Side-chain replacements in an antibody Fv against a YbaB/EbfC protein

The target is a YbaB/EbfC DNA-binding family protein from Halobacteriales: MHGNTPHAGPEDGPVELEPEERRALRSDLAAVTNEARALLPDGYLVGGEIVEGTDGPAGTVAVRPPVGAVVSVDLSGEATTAELARHLAAAAALETKRNSGTVDQRAR

The starting Fv, with heavy (HC) and light (LC) chains each numbered sequentially, is: VH: QVQLVESGGGVVQPGRSLRLSCAASGFTFSEVNMHWVRQAPGKGLEWVAVIKKDEDNKYYADSVKGRFTISRDNSKNTLYLQMNSLRAEDTAVYYCARQSLLLRFGRILFSIWGQGTMVTVSS VL: DIQMTQSPSTLSASVGDRVTITCRASQSISSYLAWYQQKPGKAPKLLIYKASKLYSGVPLRFSGSGSGTEFTLTISSLQPDDFATYYCQQYYSGATFGQGTKVEIK

Predicted structure:
Amino acid sequence: MHGNTPHAGPEDGPVELEPEERRALRSDLAAVTNEARALLPDGYLVGGEIVEGTDGPAGTVAVRPPVGAVVSVDLSGEATTAELARHLAAAAALETKRNSGTVDQRAR
Amino acid sequence: QVQLVESGGGVVQPGRSLRLSCAASGFTFSEVNMHWVRQAPGKGLEWVAVIKKDEDNKYYADSVKGRFTISRDNSKNTLYLQMNSLRAEDTAVYYCARQSLLLRFGRILFSIWGQGTMVTVSS
Amino acid sequence: DIQMTQSPSTLSASVGDRVTITCRASQSISSYLAWYQQKPGKAPKLLIYKASKLYSGVPLRFSGSGSGTEFTLTISSLQPDDFATYYCQQYYSGATFGQGTKVEIK
């Protein structure tokens, strides 16, 4: 039928992205995602999304390494997409190293 | 630690030229837009020029258009302002400023500033 | 061009006072407004962006509000470190600064 009406009234509620702002954030998410993929070998899964919360919209890019926990970075602050991608890739690689010490049958 | 350091200021006669430099460190210089902003003694801030990260896109305030040229060398992490045909009204502290990435929308917000270099145009 | 007008031009206040500075735009700039602090002989420092968001490291006594054409910067309890000149800047289209508001010791 018809969806929810988002207007709860004229207030200082959660910040919403203008269409231009949303497009720019999606572009940055794609850049970080692609750059992180380029820094990592096969077996790492990289994805990003926009999270809309009470503190305003935020982009998050995550990497699932072949072993270990998912690592992520938020698109916030003054870091460039290249800086975020390098940090994320380094964290993901470190996660693999810390969790592969007991399962090294493959990498002889 | 992010740092911007301007140099090249001095006292010159009207009609002469100066070249300002701004050395950048602590961030990926080639991925951000860079600006010059000036402040005449005892006065407010005036935006002067921008050069975008791709080096080809440059924009100027009307007061300096045709006389000033902004440029950058991404391999040296350095921003430049070539100032020709200087006038007394160009007397100011010149700041180099990094365009903020906080909003990721290409709009001009200045999060990081250098300490400035003084240009005095006087007979 | 979008013109920014600050008021007052100069404000005398005592430590502990609540200080309010106003900035008005000649046309709507949505919430694309920043506030800067500048001390004598120093570069400006970003305090607030998008009208109300505090920049990293800025004390909580600073706050901003407004949208459209009317904006305010508030210092809830003035401290000795806050005596400075404050500038608003629109970034809706290009960059235009207000003329500044000097906050002096009374």

All structures and changes in binding described here are computed predictions, unconfirmed by measurement.

Candidate 1. HC Leu101Ile moves a side-chain branch in CDR-H3, and LC Tyr55Phe removes a hydroxyl in CDR-L2. The parent, meaning the best design so far, is the starting Fv, which has no reliable placement on the target and so no assignable contacts. Of the two designs, the better predicted binder is the parent. The candidate also lacks a reliable placement, so contacts cannot explain the difference.

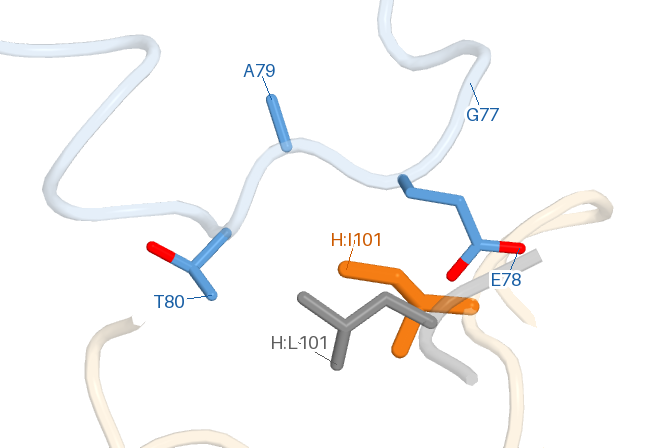
HC Leu101Ile near target Gly77 to Thr80, with the old side chain gray, the new one orange and target residues blue. Throughout, dashed lines are the polar contacts of just the one model drawn; the text goes by what most predictions agree on, which may be fewer bonds.

Candidate 2. HC Ser111Arg in CDR-H3 and LC Tyr55Lys put positive charges at two positions with no known partners. Predicted affinity is compromised, and the parent stays. No binding geometry emerges, which suggests that added positive charge is not enough by itself, even against an acidic target.

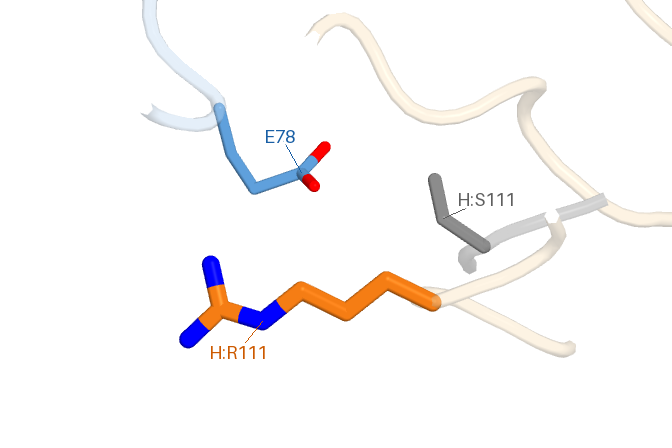
HC Ser111Arg near target Glu78.

Candidate 3. HC Leu102Glu and HC Arg104Ser make CDR-H3 more negative, alongside LC Tyr55Phe. The old residues' contacts are unknown. With these replacements, the Fv is expected to hold the target less firmly, and none is kept. Repulsion from the acidic target is plausible, but there is no dependable model of the complex to support it.

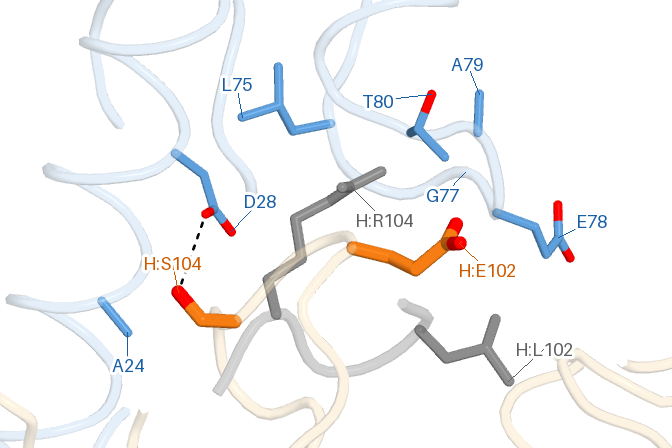
HC Arg104Ser and Leu102Glu with target Ala24, Asp28, Leu75 and Gly77 to Thr80.

Candidate 4. HC Thr28Ser trims a methyl group in CDR-H1, while HC Ser100Leu and HC Phe105Ile put aliphatic side chains into CDR-H3, still without defined contacts. Predicted affinity goes down, and the parent stays. The candidate's docking is uncertain too, leaving the cause open.

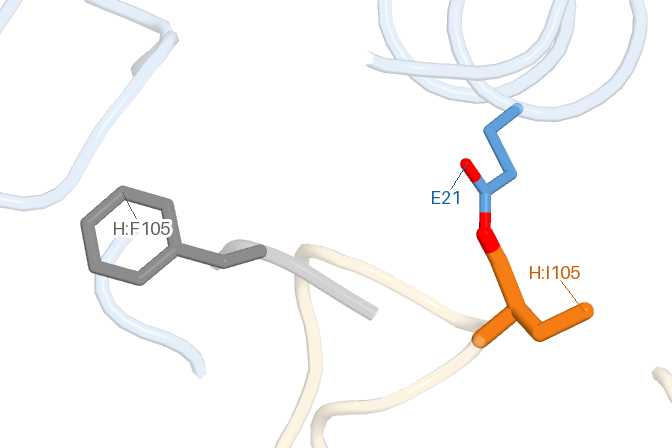
HC Phe105Ile near target Glu21, with the parent laid onto the candidate's pose.

Candidate 5. HC Glu31Asp shortens an acidic side chain in CDR-H1, and HC Phe105Thr exchanges an aromatic ring for a small polar group. Neither old residue has an assignable partner. The predicted outcome for engagement of the target is an improvement, and this candidate becomes the parent. The Fv now takes a defined position. HC Asp31 rests against target Thr80 and hydrogen-bonds to it and to the backbone of target Ala82, while HC Thr105 lies against target Glu21. The smaller side chains may let both loops seat closely, though neither replacement can be credited alone.

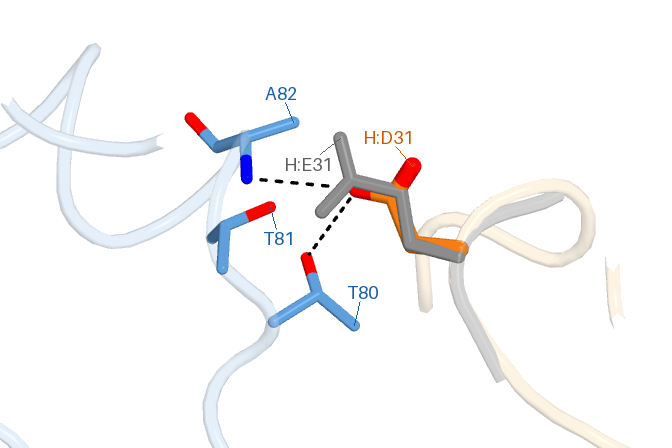
HC Glu31Asp near target Thr80, Thr81 and Ala82, with the earlier Fv laid onto the candidate's pose.

Candidate 6. HC Leu101Asn comes with LC Tyr55Ser and, in CDR-L3, LC Tyr92Lys. HC Leu101 lies against target Glu78 and Thr80, bonding to Glu78 through its own backbone. LC Tyr55 grazes that glutamate, and LC Tyr92 has no stable partner. Of the two designs, the better predicted binder is the candidate, which becomes the parent. HC Asn101 keeps the backbone bond and adds hydrogen bonds to the backbone of target Glu78 and Ala79, while LC Lys92 forms a salt bridge with target Glu18. The Fv shifts, bringing HC Arg104 against target Leu75 and HC Arg107 against target Glu21. An amide suited to exposed backbone and a well-placed positive charge probably both help.

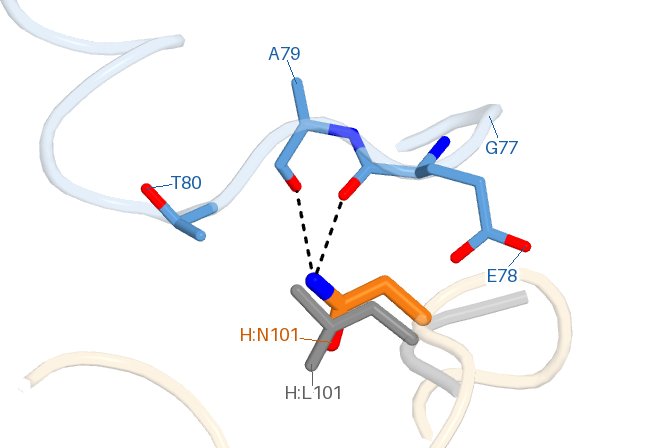
HC Leu101Asn beside target Gly77, Glu78, Ala79 and Thr80.

Candidate 7. HC Asn101Thr, Arg104Phe and Thr105Lys all alter CDR-H3. HC Asn101 bonds to the target's Glu78 loop, and HC Thr105 touches target Glu21. HC Arg104 pairs with target Asp28 and hydrogen-bonds to the backbone of target Leu75, Ser76, Gly77 and Ala79. Predicted affinity is severely compromised, and the parent stays. The candidate cannot be placed reliably. Phenylalanine cannot donate arginine's hydrogen bonds, a likely cost, although the other replacements may contribute.

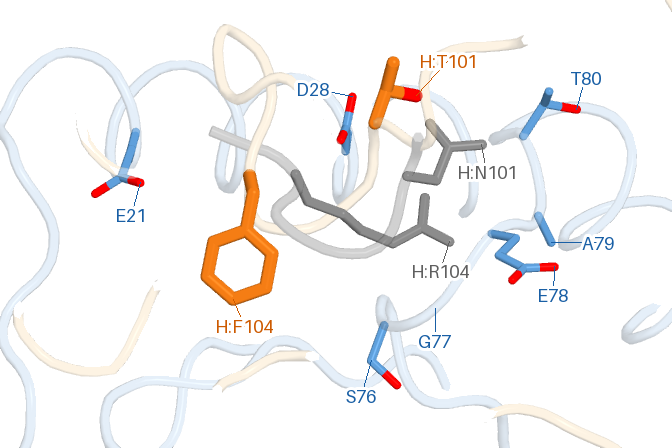
HC Arg104Phe and Asn101Thr with target Glu21, Asp28 and Ser76 to Thr80.

Candidate 8. HC Thr28Val and HC Ser100Met each replace a hydroxyl-bearing residue with a nonpolar one. HC Thr28 hydrogen-bonds to target Glu83 through both side chain and backbone, and HC Ser100 bonds to target Glu78. With this pair, the Fv is predicted to hold the target far less firmly, so both are dropped. The defined binding geometry disappears, plausibly because both target carboxylates lose a hydrogen-bond donor.

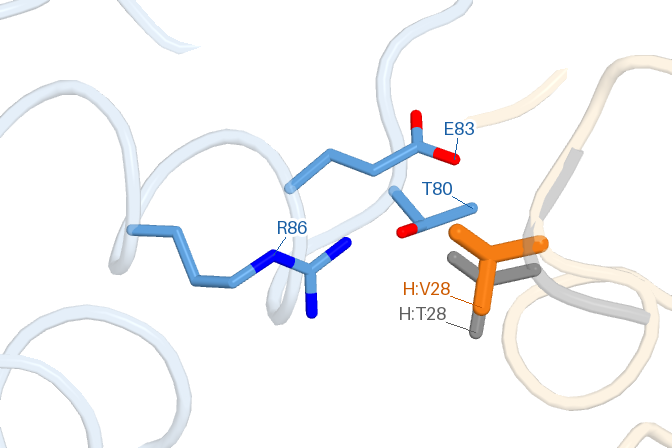
HC Thr28Val near target Thr80, Glu83 and Arg86, with the candidate laid onto the parent's pose.

Candidate 9. HC Arg107Lys in CDR-H3 is paired with LC Ser30Val in CDR-L1. HC Arg107 forms salt bridges with target Glu18, Glu20 and Glu21, whereas LC Ser30 makes no lasting contact. Predicted affinity goes up, and both replacements are carried forward. HC Lys107 still lies against target Glu21 but bridges only to Glu18, and LC Val30 has no regular partner. HC Thr105 gains a hydrogen bond to target Glu21. Since salt bridges are lost as well, the contacts do not clearly explain the gain.

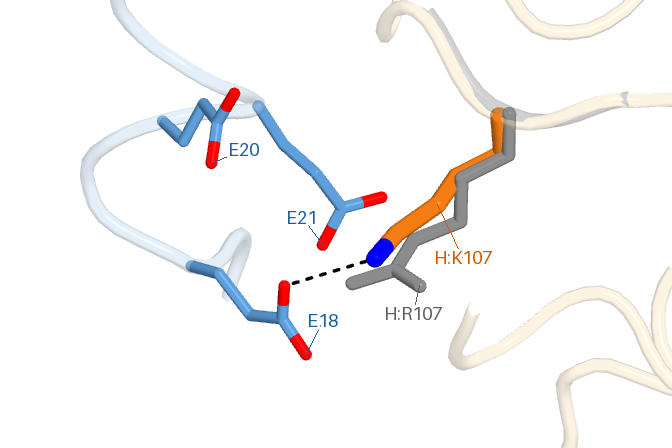
HC Arg107Lys with target Glu18, Glu20 and Glu21.

Candidate 10. HC Ser100Ile and HC Ser111Thr put beta-branched residues in place of two serines that hydrogen-bond to target Glu78. The predicted outcome for engagement is a large loss, and the parent stays. No trustworthy complex results. Isoleucine lacks the hydroxyl, and threonine keeps it but adds a methyl, so lost bonding or crowding around the glutamate could be responsible.

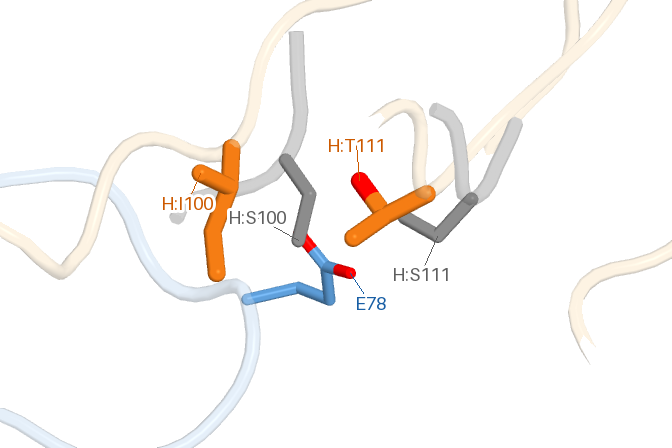
HC Ser111Thr and Ser100Ile around target Glu78, with the candidate laid onto the parent's pose.

Candidate 11. The replacements are HC Asn101Thr, HC Leu102Phe and LC Lys53Arg. HC Asn101 bonds to the backbone of target Glu78 and Ala79, HC Leu102 covers target Gly77 and Glu78, and LC Lys53 in CDR-L2 pairs with target Asp55. Of the two designs, the better predicted binder by far is the parent, which is retained. The candidate's position is unresolved. Threonine may not reach the backbone as asparagine does, which would also fit candidate 7, but neither case isolates it.

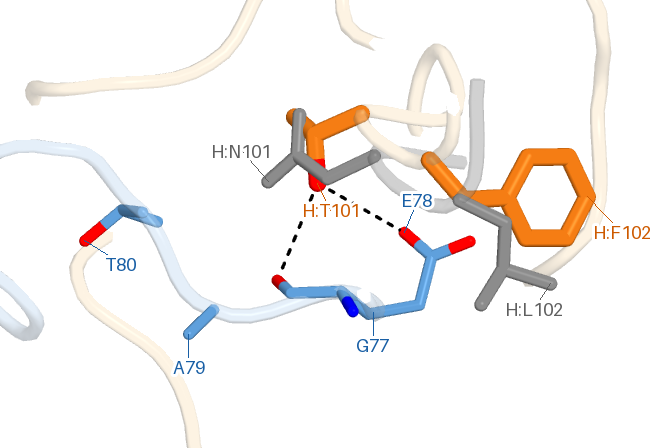
HC Asn101Thr and Leu102Phe beside target Gly77 to Thr80.

Candidate 12. HC Asn101Gly removes the amide that bonds to the target loop's backbone, and HC Ser111Asn enlarges a hydrogen-bond partner of target Glu78. Predicted affinity is heavily compromised, and neither replacement is kept. The Fv no longer docks convincingly. Glycine may loosen CDR-H3 as well as giving up bonds, while asparagine may fit poorly in the serine's space.

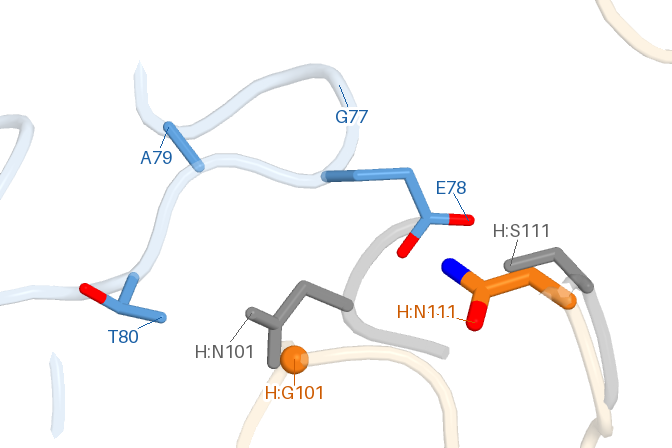
HC Asn101Gly and Ser111Asn near target Gly77 to Thr80, with the candidate laid onto the parent's pose.

Candidate 13. HC Thr105Leu is combined with HC Ser111Thr. HC Thr105 touches target Leu17 and Glu21 and hydrogen-bonds to the latter, while HC Ser111 bonds to target Glu78. With these replacements, the Fv is expected to hold the target much less firmly, and the parent stays. New contacts cannot be assigned. HC Ser111Thr also appears in candidate 10, which casts suspicion on its extra methyl, but a larger nonpolar residue at HC 105 is another possible cause.

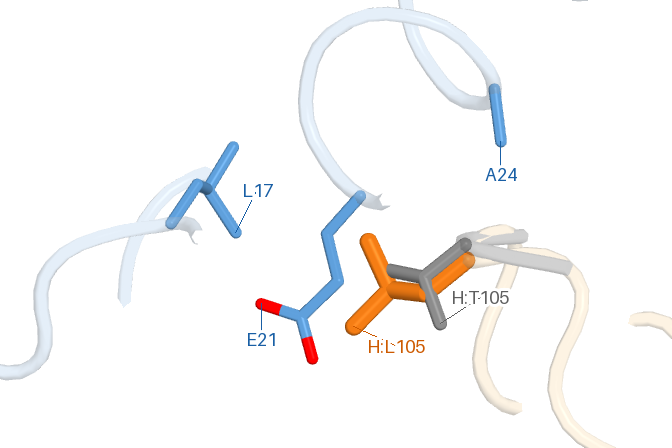
HC Thr105Leu with target Leu17, Glu21 and Ala24.

Candidate 14. HC Asp31Phe, Arg104Trp and Thr105Trp introduce three aromatic side chains. HC Asp31 bonds to target Thr80 and Ala82, though it sits near the like charge of target Glu35. HC Arg104 engages target Asp28 and the Leu75 to Ala79 backbone, and HC Thr105 meets target Leu17 and Glu21. Predicted affinity goes down sharply, and the parent stays. No credible placement remains. Any relief of charge repulsion is probably outweighed by added bulk and lost polar bonds.

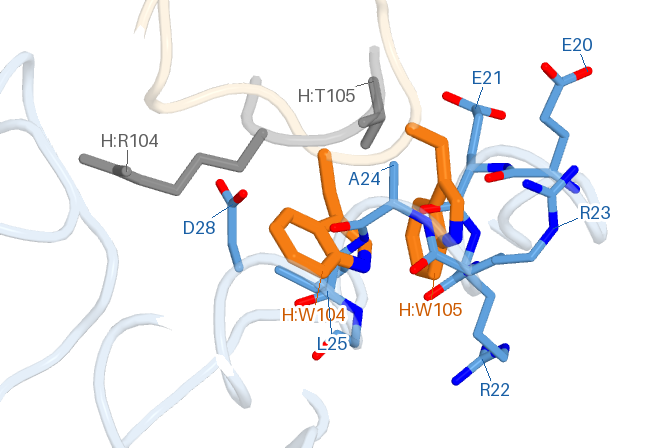
HC Arg104Trp and Thr105Trp near target Glu20 to Arg26 and Asp28, with the candidate laid onto the parent's pose.

Candidate 15. HC Phe27Lys and HC Thr28Met alter CDR-H1, and HC Arg98Thr alters the base of CDR-H3. HC Phe27 brushes target Glu83, HC Thr28 hydrogen-bonds to it, and HC Arg98 bonds to the backbone of target Glu78. The predicted outcome for engagement is a loss, so the parent stays. HC Lys27 and Thr98 make no persistent contact, and HC Met28 lies against target Thr80 and Glu83 without hydrogen bonds. HC Arg104 gains a backbone-to-backbone bond with target Leu25, but HC Asp31 loses its bonds to target Thr80 and Ala82, and HC Asn101 its bond to target Ala79. The new contacts apparently cannot make up for the thinner polar network.

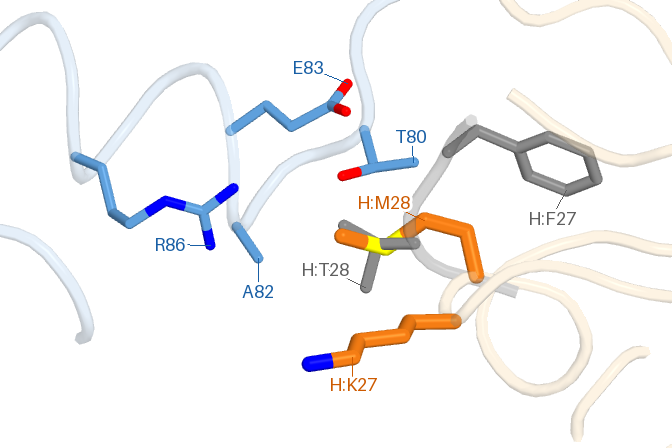
HC Thr28Met and Phe27Lys with target Thr80, Ala82, Glu83 and Arg86.

Candidate 16. HC Lys107Arg restores the original arginine, together with HC Ile112Tyr in CDR-H3 and LC Tyr32Lys in CDR-L1. HC Lys107 pairs with target Glu18 and touches target Glu21, HC Ile112 has no stable partner, and LC Tyr32 touches and hydrogen-bonds to target Glu21. Of the two designs, the better predicted binder is the candidate, which becomes the parent. HC Arg107 bridges to target Glu18, Glu20 and Glu21, LC Lys32 bridges to target Glu21, and HC Tyr112 lies against target Glu78. HC Thr105 gives up its contact with target Leu17 and its bond to Glu21, and HC Arg104 its bond to target Leu75. Better charge matching and the added packing probably outweigh these losses, though their shares cannot be separated.

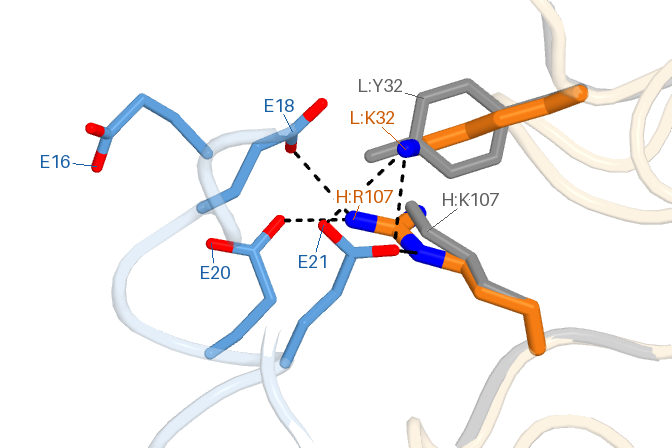
HC Lys107Arg and LC Tyr32Lys with target Glu16, Glu18, Glu20 and Glu21.

Candidate 17. HC Leu102Ile reshapes the side chain covering target Gly77 and Glu78, and HC Gly106Asn adds one where CDR-H3 only skims target Ala24. Predicted affinity is compromised, and the parent stays. HC Ile102 keeps the same partners and HC Asn106 settles against target Ala24, but HC Lys53 in CDR-H2 loses its salt bridge with target Asp28. That indirect loss may cost more than the new packing supplies.

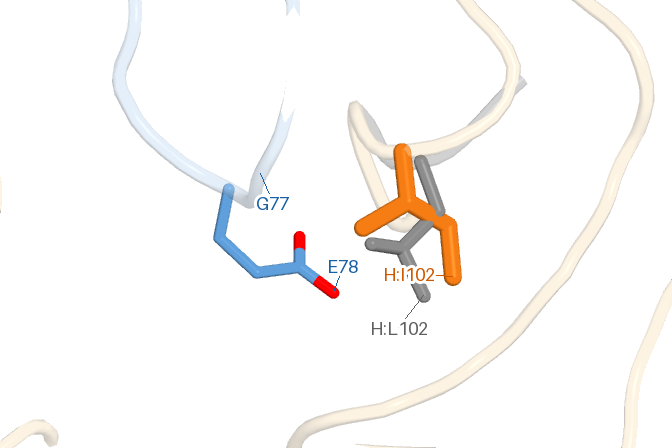
HC Leu102Ile beside target Gly77 and Glu78.

Candidate 18. HC Asp31Trp, Ser100Asn and Thr105Ile enlarge three interface residues. In the parent, these respectively bond to target Thr80 and Ala82, bond to target Glu78, and touch target Glu21. With the replacements, the Fv is predicted to hold the target far less firmly, and none is kept. Its placement becomes uncertain, consistent with these sites preferring compact polar residues.

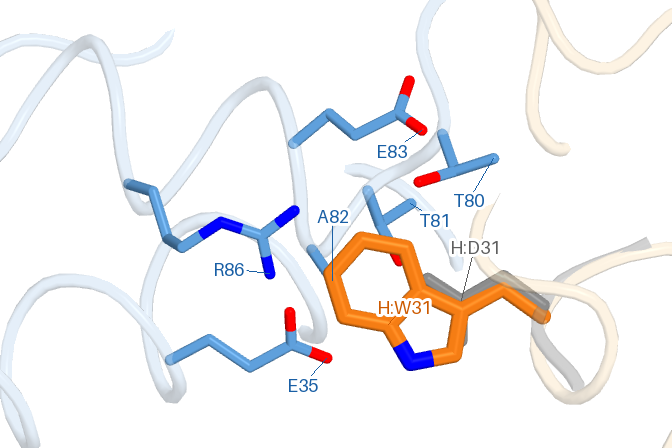
HC Asp31Trp near target Glu35, Thr80 to Glu83 and Arg86, with the candidate laid onto the parent's pose.

The best design overall is candidate 16, which has a confidently modelled interface and is predicted to bind far better than the starting Fv. It carries HC Glu31Asp, Leu101Asn, Phe105Thr and Ile112Tyr, with LC Ser30Val, Tyr32Lys, Tyr55Ser and Tyr92Lys.

Its sequence is: VH: QVQLVESGGGVVQPGRSLRLSCAASGFTFSDVNMHWVRQAPGKGLEWVAVIKKDEDNKYYADSVKGRFTISRDNSKNTLYLQMNSLRAEDTAVYYCARQSNLLRTGRILFSYWGQGTMVTVSS VL: DIQMTQSPSTLSASVGDRVTITCRASQSIVSKLAWYQQKPGKAPKLLIYKASKLSSGVPLRFSGSGSGTEFTLTISSLQPDDFATYYCQQYKSGATFGQGTKVEIK

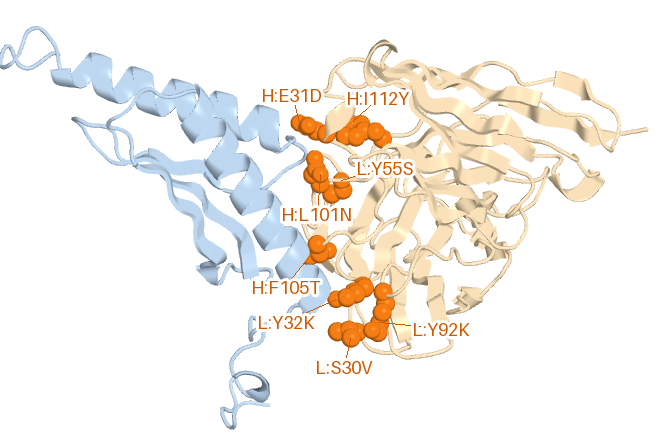
The whole final complex, with the target pale blue, the Fv pale orange and side chains that differ from the start as orange spheres.

Against this target, the predictions favor a hydrogen-bond network around the Leu75 to Thr80 loop. Target Glu78 is met by small hydroxyls at HC Ser100 and Ser111, with HC Leu102 and Tyr112 providing packing. The amide of HC Asn101 and the arginines at HC 98 and 104 bond to the loop's backbone. Where the loop runs into a helix, short polar residues are favored: HC Asp31 for target Thr80 and Ala82, and HC Thr28 for target Glu83.

The predictions also favor positive charges placed directly opposite acidic residues. HC Arg107, LC Lys32 and LC Lys92 face the target's Glu18, Glu20 and Glu21 cluster, with compact HC Thr105 alongside. HC Lys53 pairs with target Asp28, and LC Lys53 with target Asp55.

Because every candidate combines replacements, preferences at single positions remain inferences. Taken together, the predictions argue against enlarging the serines at HC 100 and 111, giving up HC Asn101 or Arg104, and putting bulky or nonpolar side chains at HC 28, 31 and 105.